# A nanobody against Trichuris dynein light chain

The starting design is a 118-residue nanobody (VHH) that meets its target, a dynein light chain from Trichuris, with all three CDR loops and part of its framework.

Target sequence: MATSVAANELDTLSRQLSVQFRRNIRLITCETALEYCRRCIAVAADGLGEKKPLSEIAGMITCQMSELMGHSHWYCVFGKRYGSSITHEKGYYIFFEIDQFTVMVFRHTEDCEKSET

Starting design: QVQLQESGGGLVQPGGSLRLSCIASGRTIDGDDMGWFRQVPGKERTFVSGINANGGSTYYVNSVKGRFTISRDRAKNTVYLQMNSLKPEDTAVYYCAAYDPKELKRYWGQGTQVTVSS

In silico complex, binder last:
Amino acid sequence: MATSVAANELDTLSRQLSVQFRRNIRLITCETALEYCRRCIAVAADGLGEKKPLSEIAGMITCQMSELMGHSHWYCVFGKRYGSSITHEKGYYIFFEIDQFTVMVFRHTEDCEKSET
Amino acid sequence: QVQLQESGGGLVQPGGSLRLSCIASGRTIDGDDMGWFRQVPGKERTFVSGINANGGSTYYVNSVKGRFTISRDRAKNTVYLQMNSLKPEDTAVYYCAAYDPKELKRYWGQGTQVTVSS
């Protein structure tokens, strides 16, 4: 019940975001306040529209998150296909698809509690 | 579900000090990541300082490092921001924020004005 409802909400949000940005967007995980997921997607869409290098877009995302949610311990992986194994601070993780790209945004410090990613 | 009330703002000369307080009610903030943000008219709120629930690690935007100190008193359900060596550029409305990482929600206080002026 709860898992099914959560998945349906992400699908609905993904469709709304796809219309808003005129791109194929799929929210896979939003383990942070939703407004910050929306902000990350907006930065990604703008950077792709301007045809910026992926590393530059990733830097724009981490800079934006540092200003909006706090301090410089944000990381972003922006690519097409990759494997990852990371730990992140609980409540500071975003993972989404935008067109052919997958984007992972998270906060991590030495003292953070491990989470399942 | 949590209410935050800031206090301690005011008018101060450059080089002066202020201590902001943020008292929480409705529930304990022991499990929240707490922070201070500031806002000048026409711009969105930006991060100033934070203190994590776990471990109590503290964080600061570069422009305030060495001048501002965040702390919390768990017994009083309160977070403080000690602001020393204040500059005119620190003039803003300061907001307390509580971020509940289990519910993924952030709560704001009403803000307190800090004005640094000759």
């Amino acid at each position: 019940m709860a898992t099914s409802v959560a998945a349906n909400e992400l699908d609905t949000l993904s469709r709304q975001l796809s219309v808003q940005f005129r791109r194929n967007i799929r929210l896979i995980t939003c383990e942070t306040a939703l407004e910050y997921c929306r902000r990350c997607i907006a930065v990604a869409a703008d950077g792709l529209g301007e045809k910026k290098p992926l590393s530059e877009i990733a830097g724009m995302i981490t800079c934006q998150m540092s200003e909006l949610m706090g301090h410089s311990h944000w990381y972003c992986v922006f690519g097409k296909r990759y494997g990852s194994s990371i730990t992140h601070e609980k409540g500071y993780y975003i993972f989404f698809e935008i067109d052919q790209f997958t984007v992972m945004v998270f906060r991590h410090t030495e003292d953070c509690e491990k989470s399942e990613t | 579900q949590v209410q935050l009330q800031e206090s301690g703002g005011g008018l101060v000369q450059p080089g002066g000090s202020l201590r902001l307080s943020c008292i929480a009610s409705g529930r304990t903030i022991d499990g929240d990541d707490m922070g201070w943000f500031r806002q000048v008219p026409g711009k969105e709120r930006t991060f100033v300082s934070g203190i994590n629930a776990n471990g109590g690690s503290t964080y600061y935007v570069n422009s305030v490092k060495g001048r501002f100190t965040i702390s919390r008193d768990r017994a009083k359900n309160t977070v403080y921001l000690q602001m020393n060596s204040l500059k005119p550029e620190d003039t803003a409305v300061y907001y307390c924020a509580a971020y509940d990482p289990k519910e993924l929600k952030r709560y704001w206080g009403q803000g307190t004005q800090v004005t640094v002026s000759s």

Every structure and outcome here is computed, and none is measured. Residues are numbered sequentially along each chain, without an antibody scheme.

In the binder's framework, Glu44 forms a salt bridge with target Arg39, Phe37 rests against target Leu68, and Phe47 makes a backbone hydrogen bond with target Glu67. CDR1 reaches target Tyr92, CDR2 faces target His71, Arg107 and Asp111, and CDR3 lies across target Thr32, Tyr36, Met69 and Gly91.

Each candidate carries substitutions in the binder and is compared with the working design, the best so far, which is initially the starting design.

## N54D + R106N

Asn54 in CDR2 has no stable target contact. Arg106 in CDR3 lies against target Tyr36 and hydrogen-bonds to it and to the Leu68 backbone.

Predicted affinity falls sharply, and the candidate cannot be placed reliably on the target. Asparagine is probably too short to bridge both of arginine's partners, though the new negative charge at 54 may also contribute.

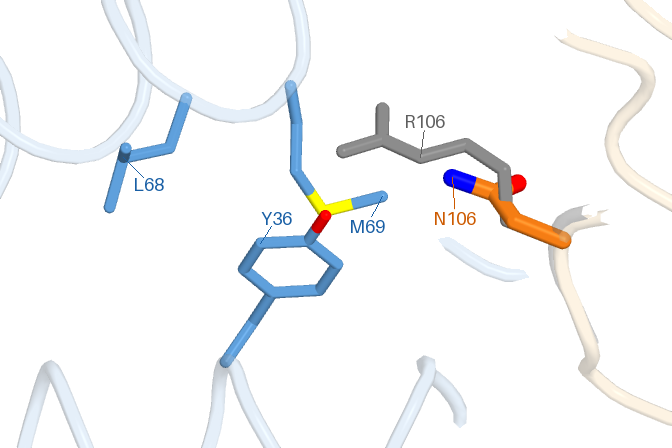
R106N overlaid on the earlier pose near target Tyr36 and Leu68, with the old side chain gray, the new one orange and target residues blue. In every panel, a dashed line is a polar contact in that particular model; some don't hold up in repeat predictions, and the text doesn't count them.

## D33E + L104H

Asp33 in CDR1 touches and hydrogen-bonds to target Tyr92, close to the like charge of target Glu89. Leu104 in CDR3 sits against target Glu31, Thr32 and Gly91.

The predicted effect is strongly negative, with no dependable binding mode. Glutamate keeps the charge but adds length that may disturb the hydrogen bond, while histidine puts a polar ring where an aliphatic side chain fitted.

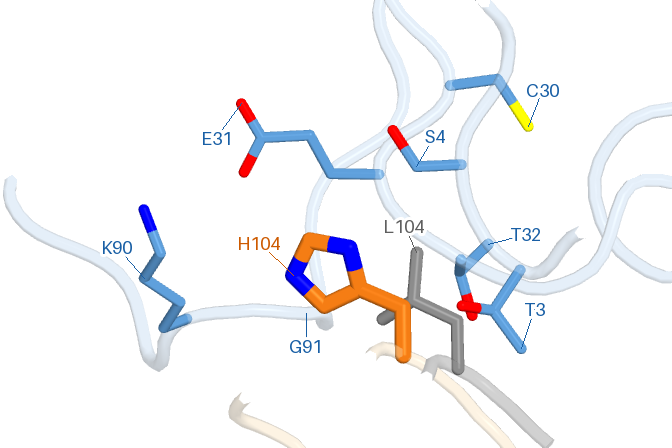
L104H beside target Glu31, Thr32 and Gly91.

## Y99H + R106M

Tyr99 in CDR3 contacts target Met69, Gly91 and Tyr92, and hydrogen-bonds to Thr32 and the Gly91 backbone. Arg106 links target Tyr36 and Leu68.

This is a much poorer predicted binder, and its placement is uncertain. Histidine lacks tyrosine's reach and methionine's side chain cannot donate hydrogen bonds, so CDR3 may lose two anchors at once.

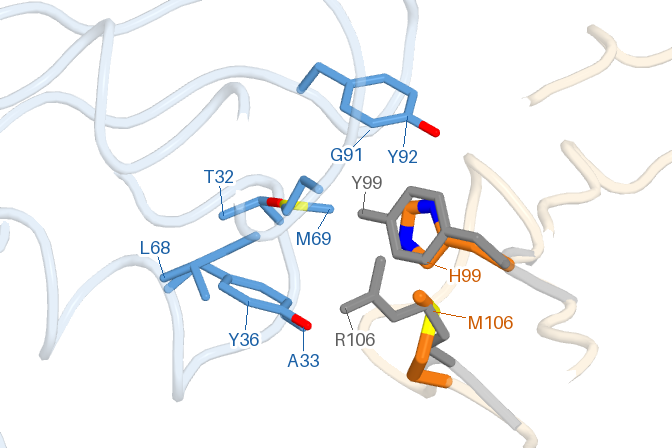
Y99H + R106M overlaid on the earlier pose, with target Tyr36, Met69 and Gly91.

## N52Y + Y99K

Asn52 in CDR2 hydrogen-bonds to target Arg107, and Tyr99 lies along target Met69, Gly91 and Tyr92.

The pair is expected to reduce affinity greatly, and no convincing complex emerges. A flexible, charged lysine seems a poor replacement for a well-surrounded ring. The added bulk at 52 cannot be judged separately.

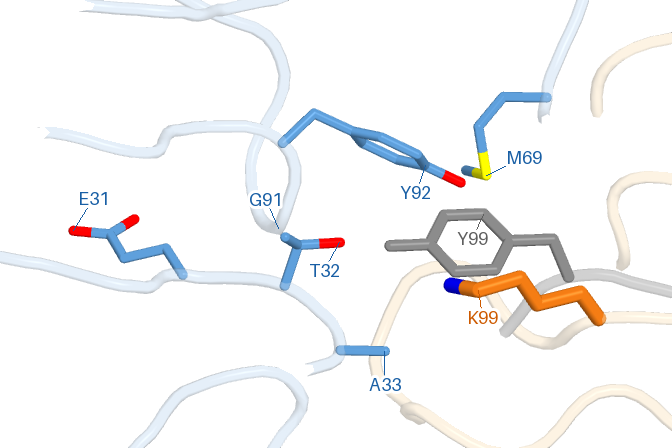
Y99K among target Met69, Gly91 and Tyr92.

## Y99N + L104E

Both Tyr99 and Leu104 touch target Thr32 and Gly91, and Leu104 also meets target Glu31.

Predicted affinity drops steeply, leaving the orientation unresolved. The substitutions remove much of CDR3's nonpolar surface, and Glu104 would bring a negative charge near target Glu31. Either could explain the loss.

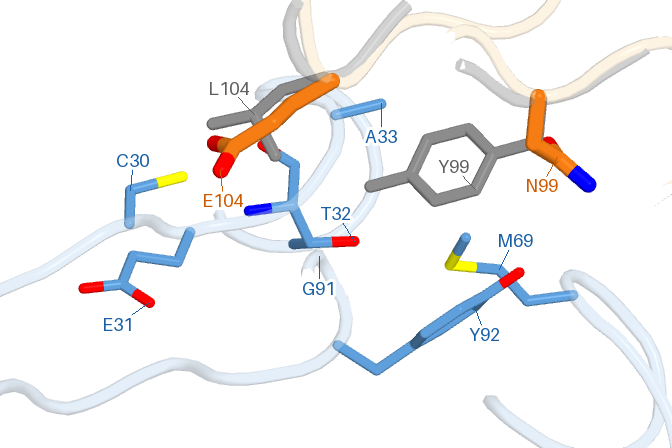
Y99N + L104E overlaid on the earlier pose, with target Glu31, Thr32 and Gly91.

## D33I + Y59L

Asp33 hydrogen-bonds to target Tyr92, while Tyr59 in CDR2 leans on target His71.

The candidate is a far poorer predicted binder, without a trustworthy fit. Isoleucine removes a possible repulsion from target Glu89 but also the hydrogen-bond acceptor. Leucine offers target His71 neither a ring nor a polar group.

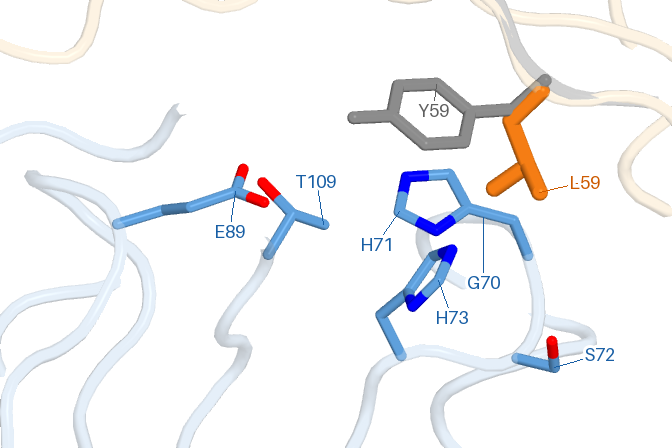
Y59L overlaid on the earlier pose, near target His71 and Ser72.

## Y59L + R106V

Tyr59 contacts target His71, and Arg106 bonds to target Tyr36 and the Leu68 backbone.

The predicted effect is large and negative, and the docking is unreliable. Valine, like asparagine and methionine, presumably cannot reproduce arginine's long-reaching hydrogen bonds, although Leu59 may share the blame. The starting design remains the working design.

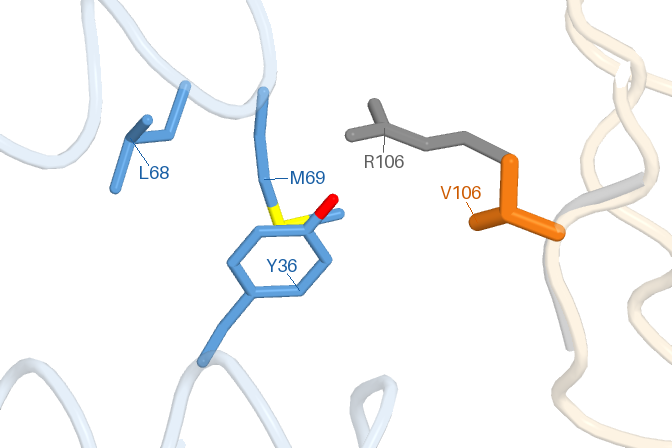
R106V overlaid on the earlier pose, near target Tyr36 and Leu68.

## N54R + Y59E

Both positions are in CDR2, where Asn54 has no lasting partner and Tyr59 rests against target His71.

Predicted affinity rises, and this candidate becomes the working design. Glu59 keeps the His71 contact, hydrogen-bonds to target His71 and the Ser72 backbone, and forms a salt bridge with target Arg107. Arg54 reaches target Glu113. Each new charge thus finds an opposite one, which plausibly explains the gain.

Elsewhere, Phe37 picks up target Met69, Tyr99 loses its bond to Thr32, and Arg106 loses its Tyr36 packing and Leu68 bond.

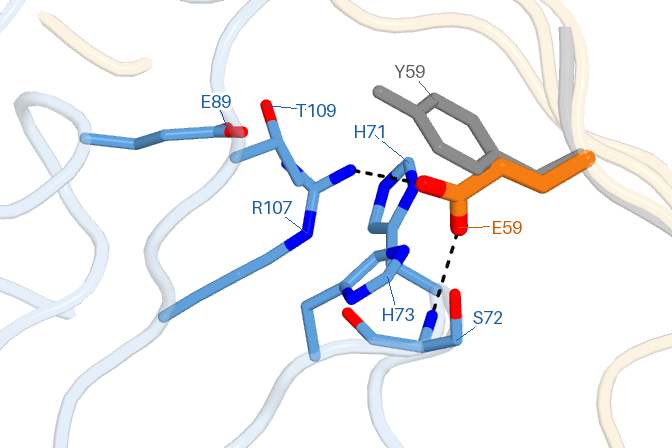
Y59E with target His71, Ser72 and Arg107.

## N52L + Y99F

Asn52 now only grazes target His71, Arg107 and Cys112. Tyr99 still hydrogen-bonds to the target's Gly91 backbone.

The substitutions are expected to reduce affinity. Leu52 settles against target His71, and Phe99 retains the contacts with target Met69, Gly91 and Tyr92 but loses the hydrogen bond. The missing hydroxyl is the likelier cause.

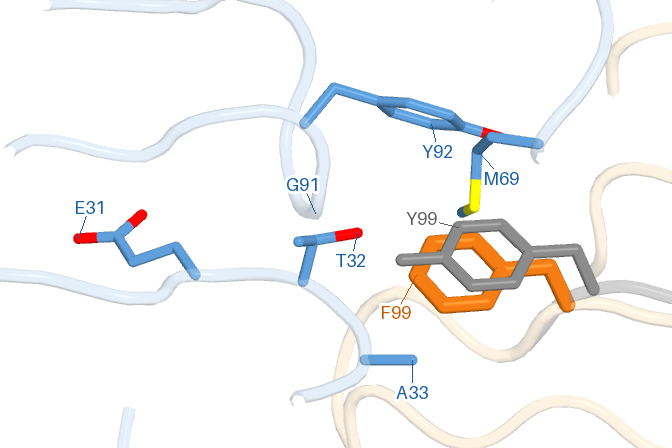
Y99F beside target Met69, Gly91 and Tyr92.

## E59Q + L104T

Glu59 engages target His71, Ser72 and Arg107, while Leu104 covers target Glu31, Thr32 and Gly91.

Predicted affinity falls a long way, and no well-defined complex remains. Glutamine preserves glutamate's shape but gives up its charge, and threonine is smaller and more polar than leucine. Both changes may matter.

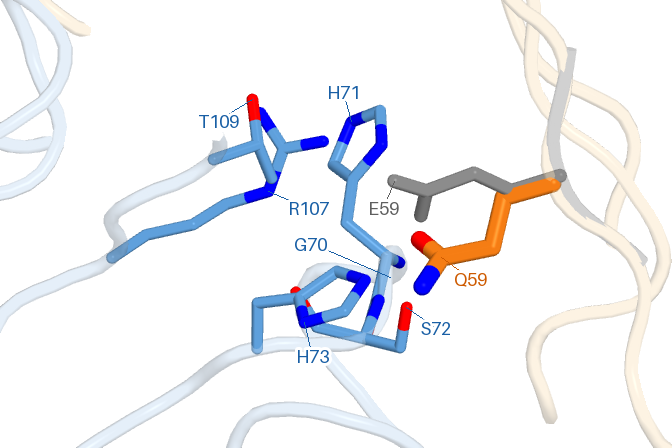
E59Q overlaid on the earlier pose, with target His71, Ser72 and Arg107.

## E59Y + Y99F

Glu59, which pairs with target Arg107, reverts to the starting tyrosine. Tyr99 gives up the hydroxyl that can bond to target Gly91.

The result is a poorer predicted binder. Tyr59 touches target His71 and His73 but makes none of glutamate's polar bonds, and Phe99 retains only target Gly91 and Tyr92. Arg54 loses target Glu113, while Arg106 regains its bond to Leu68. The rings apparently keep the complex seated without replacing the lost polar contacts.

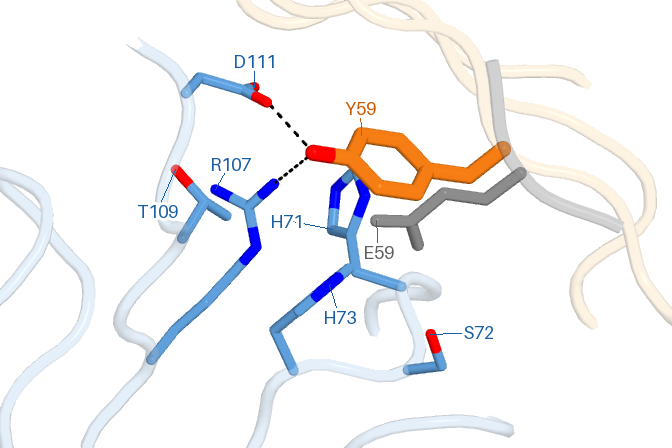
E59Y near target His71, His73 and Arg107.

## E59Q + Y99I

Glu59 holds target His71, Ser72 and Arg107, and Tyr99 spans target Met69, Gly91 and Tyr92.

The predicted effect is severely negative, with the binder's position left in doubt. Branched isoleucine probably cannot imitate a flat ring, and the charge at 59 is gone too. Phenylalanine is the only replacement at 99 seen in a credible complex, which suggests that a six-membered ring suits this site.

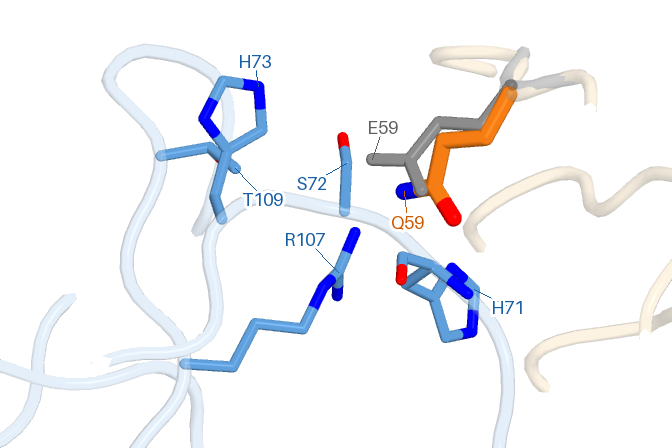
E59Q overlaid on the earlier pose, beside target His71 and Arg107.

## N52F + K102H

Asn52 makes only glancing contact with target His71, Arg107 and Cys112. Lys102 in CDR3 has no consistent partner.

This pair is expected to enhance affinity and is carried into the working design. Phe52 lies against target His71 and Arg107, and His102 against target Lys90. Two little-used positions now supply contact surface, and removing a positive charge near Lys90 may also help. Their separate contributions are unknown.

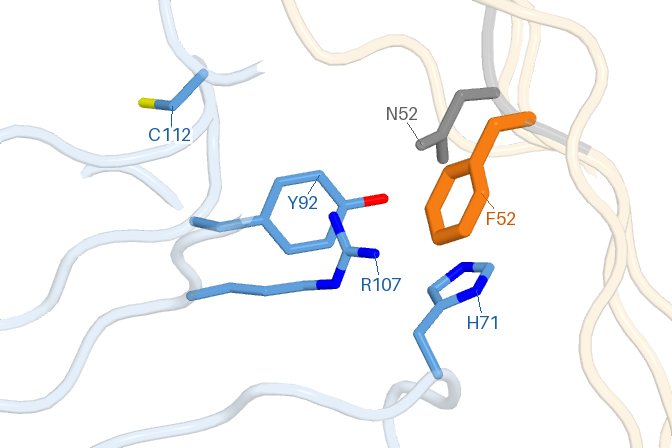
N52F with target His71 and Arg107.

## F52L + E59D

Phe52 contacts target His71 and Arg107. Glu59 hydrogen-bonds to target His71 and Ser72 and forms the Arg107 salt bridge.

The predicted effect is positive, and the working design takes both substitutions. Leu52 keeps only His71. Asp59 touches His71 and Ser72 and bonds to Ser72's side chain and backbone, but loses the salt bridge and the His71 hydrogen bond. Asp33 gains packing against target Tyr92.

These contacts do not readily explain the gain, though smaller side chains may let the loop sit more comfortably. Leu52 is evidently acceptable, which supports suspecting Phe99 in N52L + Y99F.

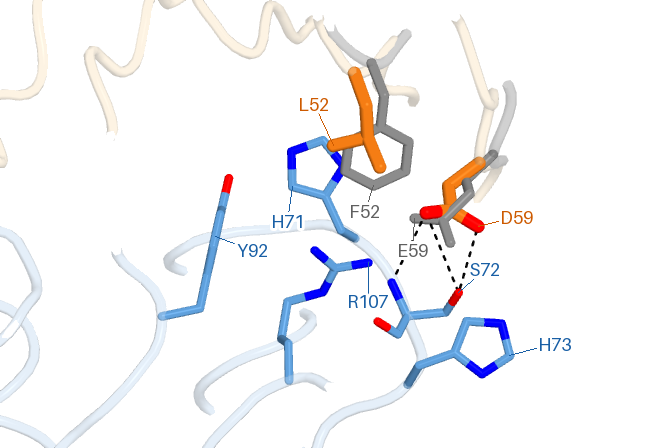
F52L + E59D with target His71, Ser72 and Arg107.

## D33L + R54L

Asp33 touches and hydrogen-bonds to target Tyr92. Arg54 now bonds to the backbone of target Asp111 and lies along Cys112 and Glu113.

Predicted affinity plunges, and the candidate finds no reliable placement. Leucine side chains can make neither hydrogen bond, and the positive charge facing the target's acidic tail disappears. Either loss could be responsible.

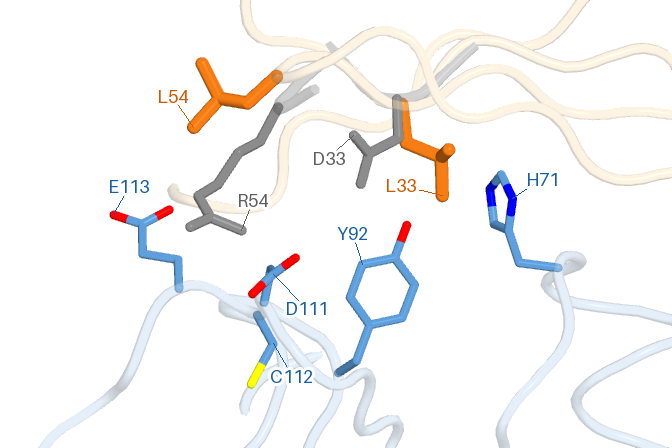
D33L + R54L overlaid on the earlier pose, with target Tyr92, Asp111 and Glu113.

## H102K + L104G

His102, which rests against target Lys90, returns to lysine. Leu104 contacts target Thr3, Glu31, Thr32 and Gly91.

This candidate is a much poorer predicted binder. Lys102 merely brushes target Lys90 and Gly104 only skims target Ser4 and Ala33, although Arg106 gains contact with target Met69. Earlier working designs tolerated Lys102, so removing the leucine side chain probably accounts for more of the loss.

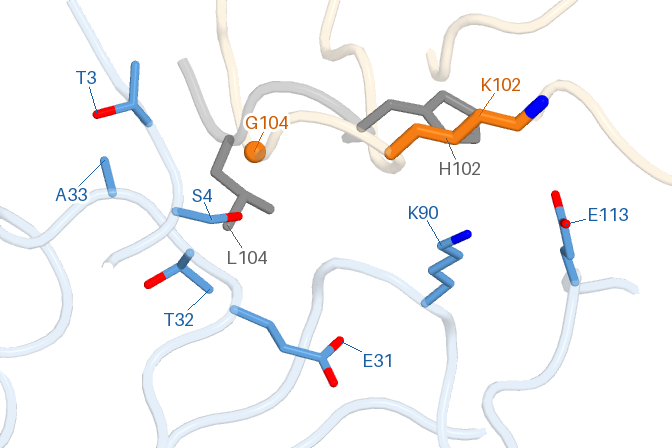
H102K + L104G near target Glu31, Thr32 and Lys90.

## P101Y + E103V

In CDR3, Pro101 lightly touches target Lys90 and Gly91, and Glu103 has no persistent contact.

Predicted affinity falls, so the working design is unchanged. Tyr101 nevertheless meets target Lys90 and hydrogen-bonds to target Glu113, Val103 grazes target Ala2, and Arg106 gains contact with target Met69. The added contacts do not account for the decline. Proline's rigidity may have helped shape the loop.

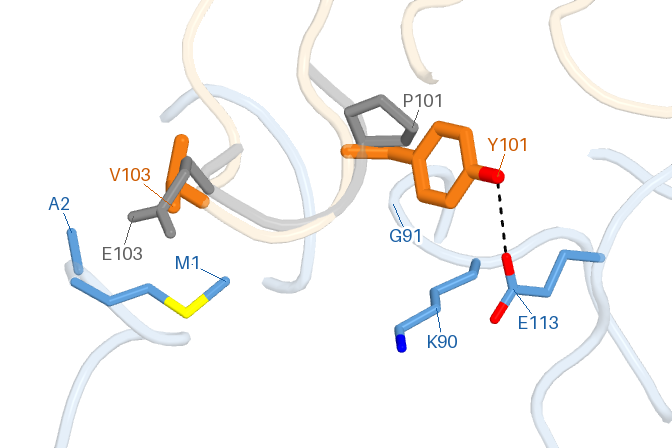
P101Y + E103V with target Ala2, Lys90 and Glu113.

## The final design

The best design overall is the one produced by F52L + E59D. Relative to the start it carries N52L + N54R + Y59D + K102H, and it is a far better predicted binder, with a confidently modelled interface.

Final design: QVQLQESGGGLVQPGGSLRLSCIASGRTIDGDDMGWFRQVPGKERTFVSGILARGGSTDYVNSVKGRFTISRDRAKNTVYLQMNSLKPEDTAVYYCAAYDPHELKRYWGQGTQVTVSS

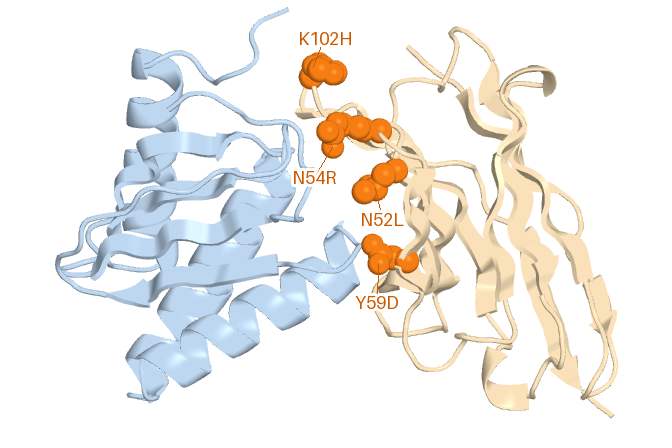
The final complex, with the target pale blue, the binder pale orange and side chains that differ from the start as orange spheres.

## What this target wants from a binder

In CDR3, the predictions favor tyrosine at 99, with its ring against target Met69, Gly91 and Tyr92 and a hydrogen bond to the Gly91 backbone. They favor leucine at 104 against target Glu31 and Thr32, and a long hydrogen-bond donor, arginine, at 106 for target Tyr36 and the nearby backbone. Histidine at 102 suits target Lys90.

In CDR2, they favor an acidic residue at 59 beside target His71 and Ser72, a hydrophobic leucine or phenylalanine at 52 against His71, and arginine at 54 toward the acidic tail. Asp33 supplies the bond to target Tyr92. Framework Phe37, Glu44 and Phe47 complete the interface, though no candidate varies them.

The predictions argue against replacing Asp33, Tyr99, Leu104 or Arg106, against leucine or glutamine at 59, against aspartate or leucine at 54, and against P101Y + E103V. Because every candidate changes two residues, these preferences are inferences from pairs, and they are firmest where several pairings agree.